Designing an antibody Fv against a DUF4387 domain-containing protein

The target, a DUF4387 domain-containing protein: MRLEDLCAVCRSKNAGPFLITLDMIFKDPAAYGVVAAGRLITRELVADRYRIPPDDVVAIEYIDGLNAVKASYKRRVPAGSPGDPDCYGMNQEAPLLDISFPAELFNR

The starting Fv: VH: EVQLVESGGGLVQPGGSLRLSCATSGFTFSDYWMSWVRQAPGKGLVWIGEVSKSGGFINYTPSLKDQFTISRDNAKNTLYLQMNSLRAEDTAVYYCTRGLERLPYAGFRQFKYWGQGTLVTVSS VL: DIQMTQSPSSLSASVGDRVTITCRASQDVSFFLNWYQQKPGKAPKLLIYYADNLQSGVPSRFSGSGSGTDFTFTISSLQPEDIATYYCQQSLRIPITFGQGTKLEIK

Modelled complex:
């Protein structure tokens, strides 16, 4: 089960000059229920996909009322600096979209 | 074929040190987190700890943290366990293990692959 | 730390009997519970993962159930080759912990 196929919205944006926020809004409340009950999105998973230290993943938040997971991590290059390829923090979601969970997690 | 082969076990005096190795083959070693588990004779299984793909992130059972150090050499496809200040209660078979899954989502620690184990005996 | 408690610690049963082993977690582990078989002198073998999923190549007489804190492992019809010690293991929280084991013997 690809994360991309489970989400209605998966996007990134700046949260100030030093943070990126990833918003994962799930299509199906039942799929969100599995992800949230298991806490499937971990600091280690985000750190693995973004090739950053786990301590740079500053928050992972499960928002039951919105069927959403929010993950925040430290930017390598401050927003709007000369080395910034994406000054608005858009298009940072791609490493998460390739995550594929074992299908048996969703056959509960 | 996934293979895990532990070595370096043997007889050691109390207070001594020993380094265990786990040689791996049949899979891309650098894609997987690795773990050490031990079993004292006639006793249950005790998870010692784990190391991330790159070796940069390491978790231990807290009571063992000061005594054991886990490391890996991805160029040699080898996992290591450094054991210090050994006591009689550290006498056990030591296993290296690899999980079924390579992505560290919650619950990814299903230990599908085990070595044959190496015996460490701590005796005066 | 999550303590895993198995019941019984040992049992004897006859070939063909239904065997049930329970595992209780001290905290909620959802469905992140695995079962292992260990024969004397051998490494543990993963039988069941995510509480109820049978590992490839494991006979269908083995099954698991439960979620949260209470889990059950069942052998529907005991065979002579099932003599072993069985362990549960939670995979949700660090440190990873195993039950104390259940030694199964044939009468």
């Amino acid at each position: 089960m690809r994360l991309e196929d489970l989400c209605a919205v998966c996007r990134s944006k700046n949260a100030g000059p030093f943070l990126i926020t990833l918003d994962m809004i799930f299509k199906d409340p039942a799929a969100y229920g599995v992800v949230a009950a298991g806490r499937l999105i971990t600091r280690e998973l985000v750190a693995d996909r973004y090739r950053i230290p786990p301590d740079d993943v500053v928050a992972i938040e499960y928002i039951d009322g919105l069927n959403a997971v929010k993950a925040s991590y430290k930017r390598r290059v401050p927003a709007g600096s000369p080395g910034d390829p994406d000054c608005y923090g858009m298009n940072q979601e791609a490493p998460l979209l390739d995550i594929s969970f074992p299908a048996e997690l969703f056959n509960r | 074929e996934v293979q895990l082969v532990e070595s370096g076990g043997g007889l050691v005096q109390p207070g001594g040190s020993l380094r265990l190795s786990c040689a791996t083959s049949g899979f891309t070693f650098s894609d997987y987190w690795m773990s050490w588990v031990r079993q004292a004779p006639g006793k249950g299984l005790v998870w010692i700890g784990e190391v991330s793909k790159s070796g940069g992130f390491i978790n231990y059972t807290p009571s063992l943290k000061d005594q054991f150090t886990i490391s890996r050499d991805n160029a040699k496809n080898t996992l290591y366990l450094q054991m210090n200040s050994l006591r009689a209660e550290d006498t056990a078979v030591y296993y290296c293990t690899r999980g079924l899954e390579r992505l560290p989502y919650a619950g990814f620690r299903q230990f599908k692959y085990w070595g044959q184990g190496t015996l460490v005996t701590v005796s005066s | 730390d999550i303590q895993m408690t198995q019941s019984p610690s040992s049992l004897s049963a006859s070939v063909g009997d239904r065997v049930t082993i329970t595992c209780r977690a001290s905290q909620d582990v959802s469905f992140f519970l695995n079962w292992y078989q260990q024969k004397p002198g051998k490494a543990p073998k993963l039988l069941i993962y995510y509480a109820d999923n049978l590992q490839s190549g494991v006979p269908s007489r083995f099954s698991g159930s439960g979620s949260g804190t209470d889990f059950t492992f069942t052998i529907s019809s005991l065979q002579p080759e099932d003599i072993a010690t069985y362990y549960c293991q939670q995979s949700l929280r660090i440190p990873i912990t195993f039950g104390q084991g259940t030694k199964l013997e044939i009468k």

The site spanned two stretches of the target. VH covered Leu40, Thr42 and the helix bearing Glu44, Leu45 and Asp48, with CDR-H3 reaching Phe101 and Pro102. VL gathered mainly around Glu104, Leu105 and Arg108. Antibody residues are marked VH or VL here, unmarked residues are the target's, and numbering is sequential along each chain. All structures and outcomes came from computational prediction, with nothing measured in an assay.

1. For the variant with VH W33Y, P104T and A106Y plus VL F32I, predicted binding strength shrank sharply against the starting design. VH Pro104 had rested on Glu44, Leu45 and Asp48 and made a backbone hydrogen bond to Thr42. VH Trp33 had touched Glu44, while VH Ala106 and VL Phe32 shared Leu40. The variant could not be placed reliably, so crowding by the bulky VH Tyr106 was only one possible cause.

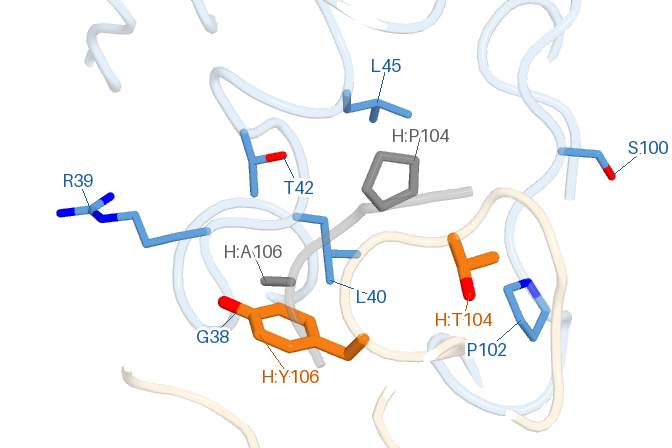
VH A106Y and P104T laid onto the earlier pose near target Leu40, Thr42 and Leu45, with old side chains gray, new ones orange and target residues blue. Each close-up shows one of several predicted models, with close polar atoms joined by dashes; a bond that most other predictions lack is treated as absent in the text.

2. VH F57N and P104F with VL F32V and Y50F appeared to impair predicted binding severely. VH Phe57 had lain against Glu44 and Pro54, and VL Tyr50 against Glu104 and Leu105. Again no dependable pose emerged. VH Pro104 and VL Phe32 had now been replaced in both variants, which cast suspicion on those changes without isolating either.

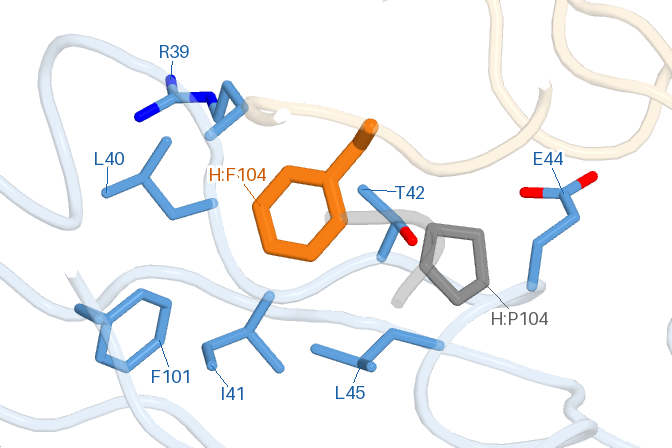
VH P104F near target Thr42, Glu44 and Leu45.

3. Carrying VL N53Q and L92V, the modelled complex appeared more stable than the starting one. VL Gln53 lay against Glu104, as the shorter asparagine had. VL Val92 gave up the leucine's faint touch on Gly38, and VL Tyr49 stopped packing against Glu104. These contacts did not explain the gain, but the variant became the current lead.

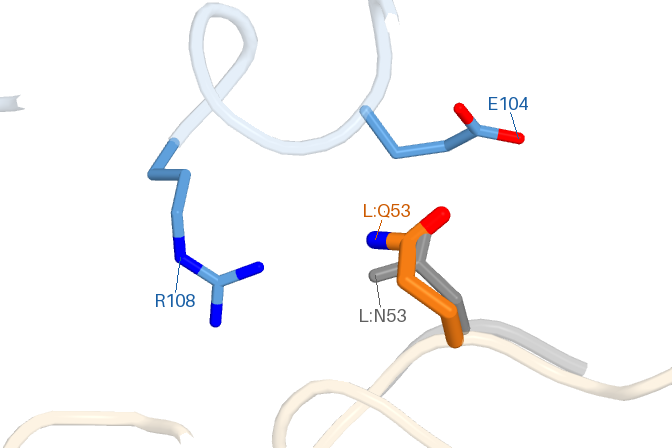
VL N53Q with target Glu104 and Arg108.

4. For the variant with VH L103G and Y105L plus VL F31W and Y50F, computed binding strength fell far below the current lead's. VH Leu103 had covered Leu45 and Ile99, VH Tyr105 had covered Leu40, Phe101 and Pro102, and both VL rings had met Leu105. Glycine removes a hydrophobic side chain and loosens a loop, which may have contributed, but there was no trustworthy pose to check.

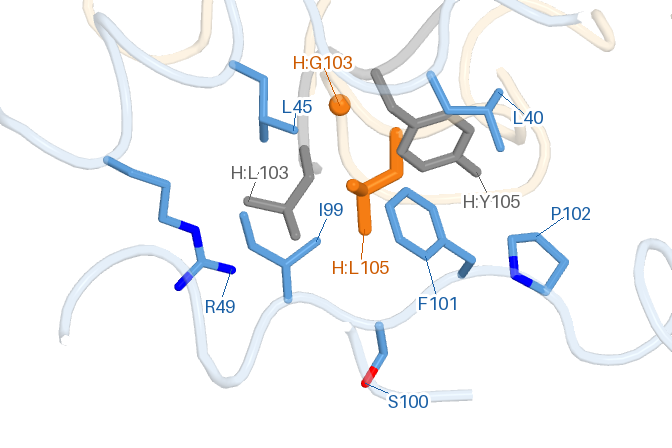
VH Y105L and L103G near target Leu40, Leu45, Ile99 and Phe101.

5. VH W33Y with VL D52N and Q53Y appeared to improve predicted binding. VL Tyr53 kept the contact with Glu104 and added a hydrogen bond to the backbone of Asn107. VL Asn52 held Arg108 by a hydrogen bond in place of a salt bridge, and VH Tyr33 only grazed Glu44. The reach of VL Tyr53's ring and hydroxyl seemed the likeliest benefit, though all three substitutions entered the current lead together.

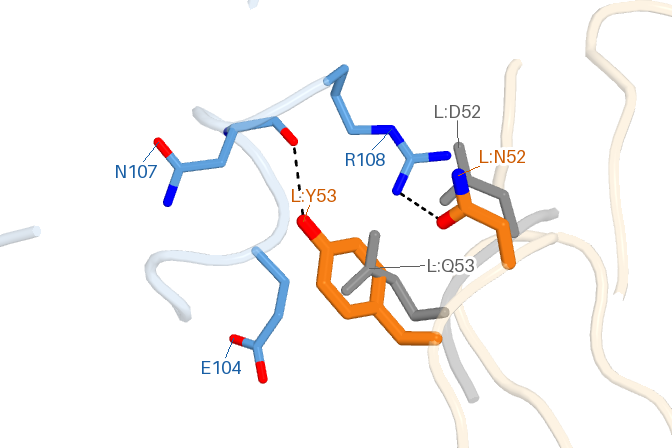
VL Q53Y and D52N with target Glu104, Asn107 and Arg108.

6. Carrying VH Y33A and P104V plus VL Y50I and N52S, the modelled complex appeared less stable than the current lead. VH Val104 kept Thr42 and Leu45 but let go of Glu44 and Asp48. VL Ile50 retained only Leu105, losing Pro102, Glu104 and Arg108, while VH Ala33 and VL Ser52 made no lasting contact. New packing elsewhere, including VH Phe57 on Arg43, apparently could not make up the difference.

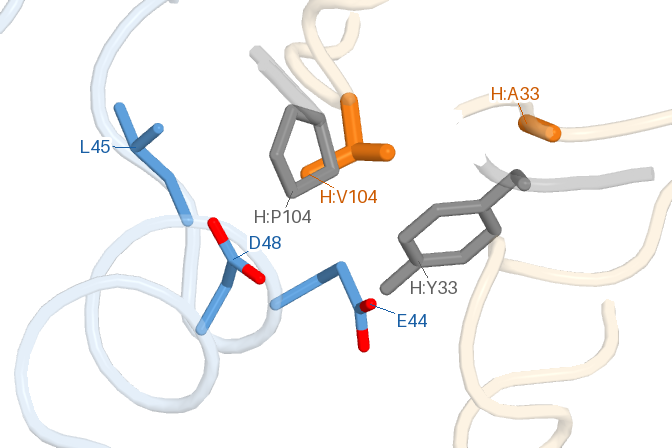
VH P104V and Y33A with target Glu44, Leu45 and Asp48.

7. For the VH S54N and Y105S variant, predicted binding strength shrank. VH position 54 had no steady partner before or after. VH Ser105 touched Leu40, whereas the tyrosine had covered Phe101, Pro102 and Leu105. VH Leu103 moved from Leu45 to Phe101 and VH Phe108 reached Leu40 and Phe101, but VH Ala106 lost its backbone hydrogen bond with Leu40. The repacking seemed to replace the missing ring only in part.

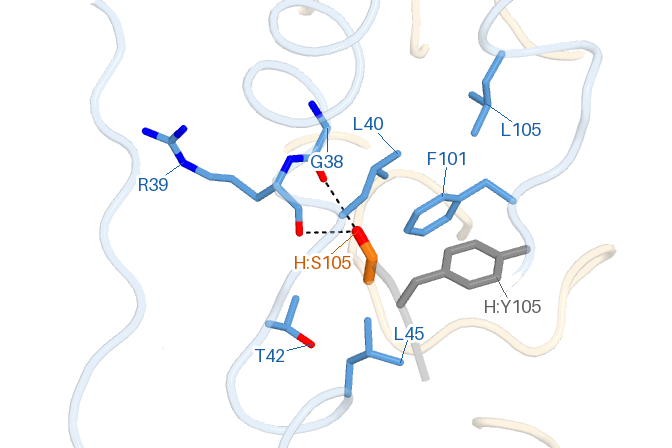
VH Y105S near target Leu40, Phe101 and Leu105.

8. VH E101W, P104Y and A106L with VL F32Q appeared to impair computed binding greatly. VH Glu101 had only brushed Pro102, but VH Pro104 and VH Ala106 had sat directly on the target, and VL Phe32 had covered Gly38, Leu40 and Leu105. Extra bulk in CDR-H3 and a polar amide facing leucines were plausible problems, although the pose was too uncertain to tell.

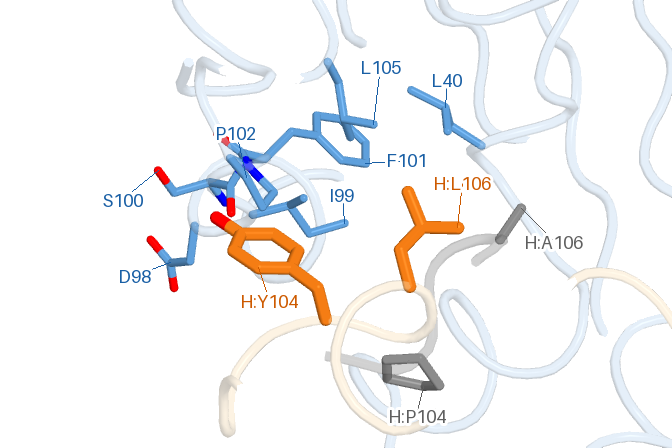
VH P104Y and A106L laid onto the earlier pose near target Leu40, Phe101 and Pro102.

9. Carrying VH K53S and VL N52D, the predicted complex appeared less stable than the current lead. VL Asp52 regained its salt bridge to Arg108, but the short, neutral VH Ser53 lost the lysine's bridge to Asp48. VH Leu103 also left Leu45 and Ile99, and VH Pro104 lost its bond to Thr42. The VH losses probably outweighed the restored charge pair.

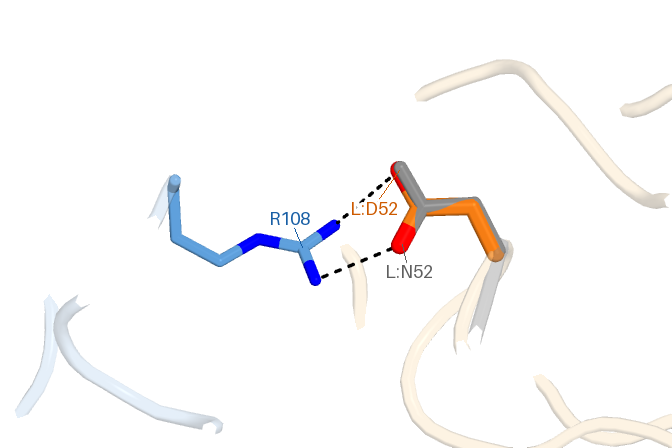
VL N52D beside target Arg108, with the old binder laid onto the new pose.

10. For the VH G99P and Y105S variant, predicted binding strength persisted at about the same level, and the current lead stayed. The pose shifted. VH Ser105 gave up the tyrosine's contacts, settled on Leu40 and hydrogen-bonded to the backbone of Gly38 and Arg39. VH Tyr33 gained a hydrogen bond to Glu44, while VH Lys53 lost Asp48. VH Pro99, like the glycine, had no steady contact, but comparison with variant 7 suggested that it might shape the loop to suit serine.

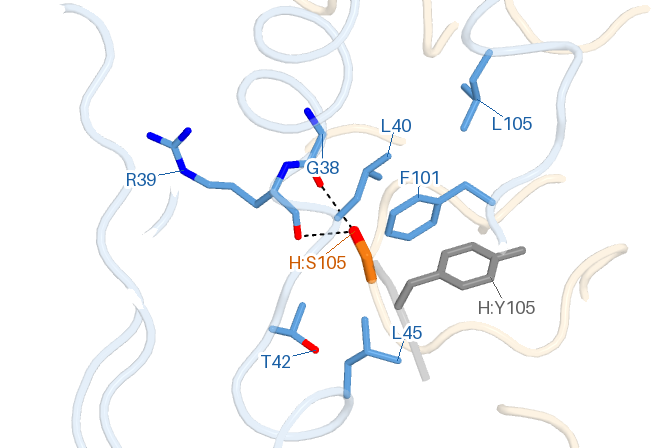
VH Y105S near target Gly38, Arg39 and Leu40.

11. VH L103N with VL F31Y, F32Y and Y53K appeared to weaken predicted binding drastically, leaving no credible pose. The first three substitutions added polarity where the binder had met hydrophobic residues, including Leu45, Leu105 and Leu40. The lysine removed the VL tyrosine that had bonded to Asn107. Any of these could have hurt, since burying polar groups without partners is costly.

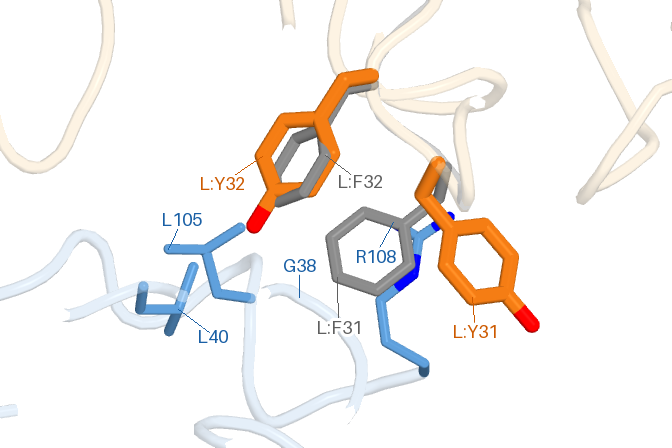
VL F32Y and F31Y laid onto the earlier pose with target Gly38, Leu40, Leu105 and Arg108.

12. Carrying VH L100K and E101T plus VL V29I, the modelled complex appeared less stable than the current lead. None of the new residues held the target, and of the old ones only VH Glu101 had grazed it, at Pro102. The effect was probably indirect, through loop shape: VH Tyr105 gained Leu45, Ile99 and Ser100, while VH Leu103 lost Leu45 and Ile99 and VH Pro104 lost Thr42.

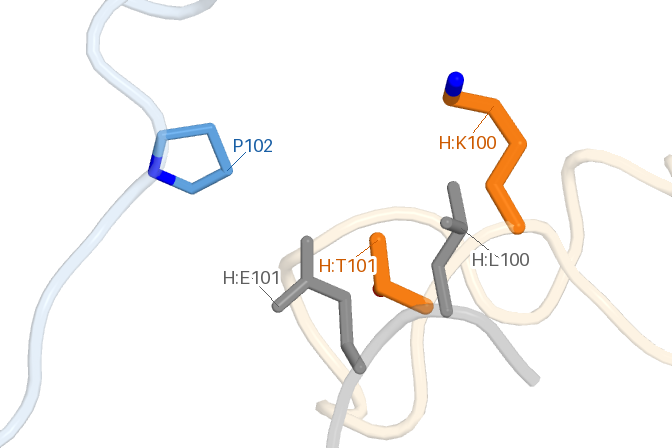
VH E101T and L100K with target Pro102.

13. For the variant with VH G99P, Y105S and G107A plus VL N52D, predicted binding strength grew. VH Ser105 again traded the tyrosine's packing for Leu40 and the backbone of Gly38 and Arg39, with VH Pro99 out of contact. VH Ala107 set its new methyl group against Gly38, and VH Leu103 and VH Phe108 picked up Phe101 and Pro102, respectively. VL Asp52 restored the Arg108 salt bridge, while VH Lys53 kept its own to Asp48. Only VH G107A and VL N52D separated this from variant 10, so one or both presumably tipped the balance. All four substitutions joined the current lead.

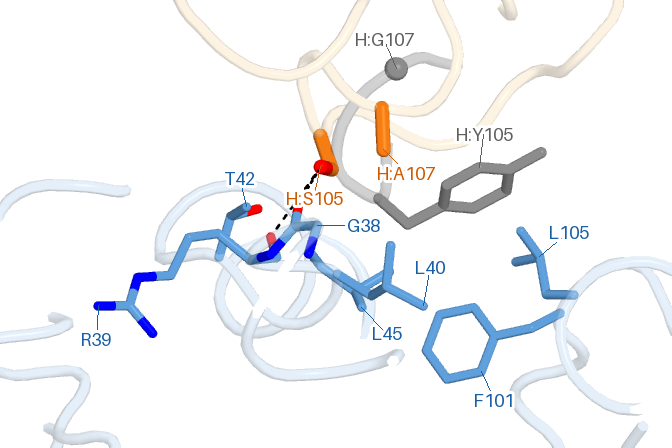
VH Y105S and G107A near target Gly38, Arg39 and Leu40.

14. VH K53P with VL Y50K and Y53W appeared to impair predicted binding severely. VH Pro53 abandoned the Asp48 salt bridge, VL Lys50 lost the tyrosine's packing on Glu104, and VL Trp53 lacked the bond to Asn107. VL Tyr49 also let go of Glu104, which now lay close to the like-charged VH Glu101. Both acidic target residues thus seemed poorly served.

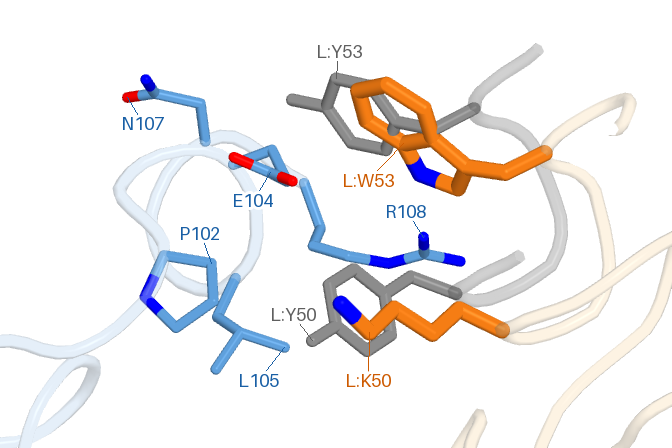
VL Y50K and Y53W near target Glu104, Leu105, Asn107 and Arg108.

15. Carrying VH P104H plus VL Y50I and Y53W, the modelled complex appeared less stable than the current lead. VH His104 kept Glu44 and Leu45 and added a hydrogen bond to Asp48. However, VL Ile50 lost Glu104, VL Trp53 bonded to the backbone of Glu104 instead of Asn107, and VL Phe31 left Leu105. Thinner aromatic cover may have cost more than the new bond supplied, though the histidine was not tested alone.

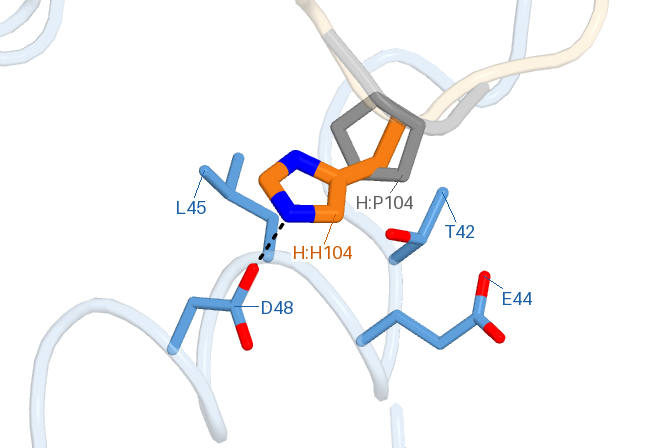
VH P104H with target Thr42, Glu44, Leu45 and Asp48.

Variant 13 was the best overall, with a confidently modelled interface and far better predicted binding than the start. It differed by VH W33Y, G99P, Y105S and G107A and VL N53Y and L92V, with VL position 52 back at aspartate.

The final Fv: VH: EVQLVESGGGLVQPGGSLRLSCATSGFTFSDYYMSWVRQAPGKGLVWIGEVSKSGGFINYTPSLKDQFTISRDNAKNTLYLQMNSLRAEDTAVYYCTRPLERLPSAAFRQFKYWGQGTLVTVSS VL: DIQMTQSPSSLSASVGDRVTITCRASQDVSFFLNWYQQKPGKAPKLLIYYADYLQSGVPSRFSGSGSGTDFTFTISSLQPEDIATYYCQQSVRIPITFGQGTKLEIK

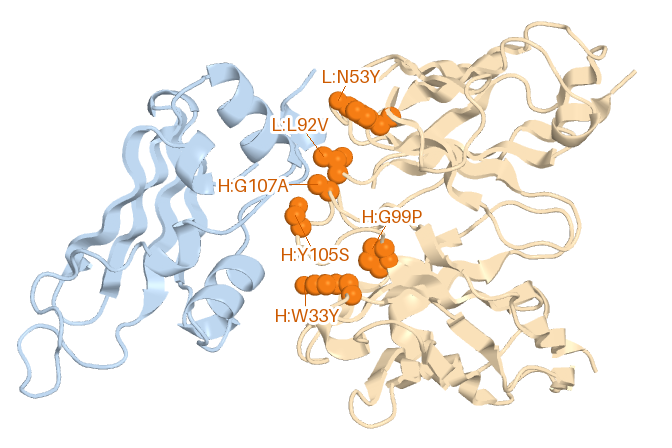
The whole final complex, with the target pale blue, the binder pale orange and side chains that differ from the start as orange spheres.

The predictions favored a hydrophobic center flanked by matched charges. VH Leu103, VH Phe108, VL Phe31 and VL Phe32 covered the patch around Leu40, Phe101 and Leu105, while VH Phe57 and VH Pro104 rested by Glu44. At the edges, the basic VH Lys53 met Asp48 and the acidic VL Asp52 met Arg108, although asparagine also served there. Tyrosines at VL positions 49, 50 and 53 surrounded Glu104, the last also reaching the Asn107 backbone. Small side chains at VH positions 105 and 107 suited the loop at Gly38, but the serine was favored only in combination with other substitutions.

The predictions disfavored every variant that replaced VH Lys53, VH Leu103, VH Pro104, VL Phe31, VL Phe32 or VL Tyr50. Those substitutions always came with others, so individual blame remained uncertain, but the pattern argued against stripping the VL aromatic rings, putting polar side chains on the hydrophobic patch or adding bulk at the tip of CDR-H3.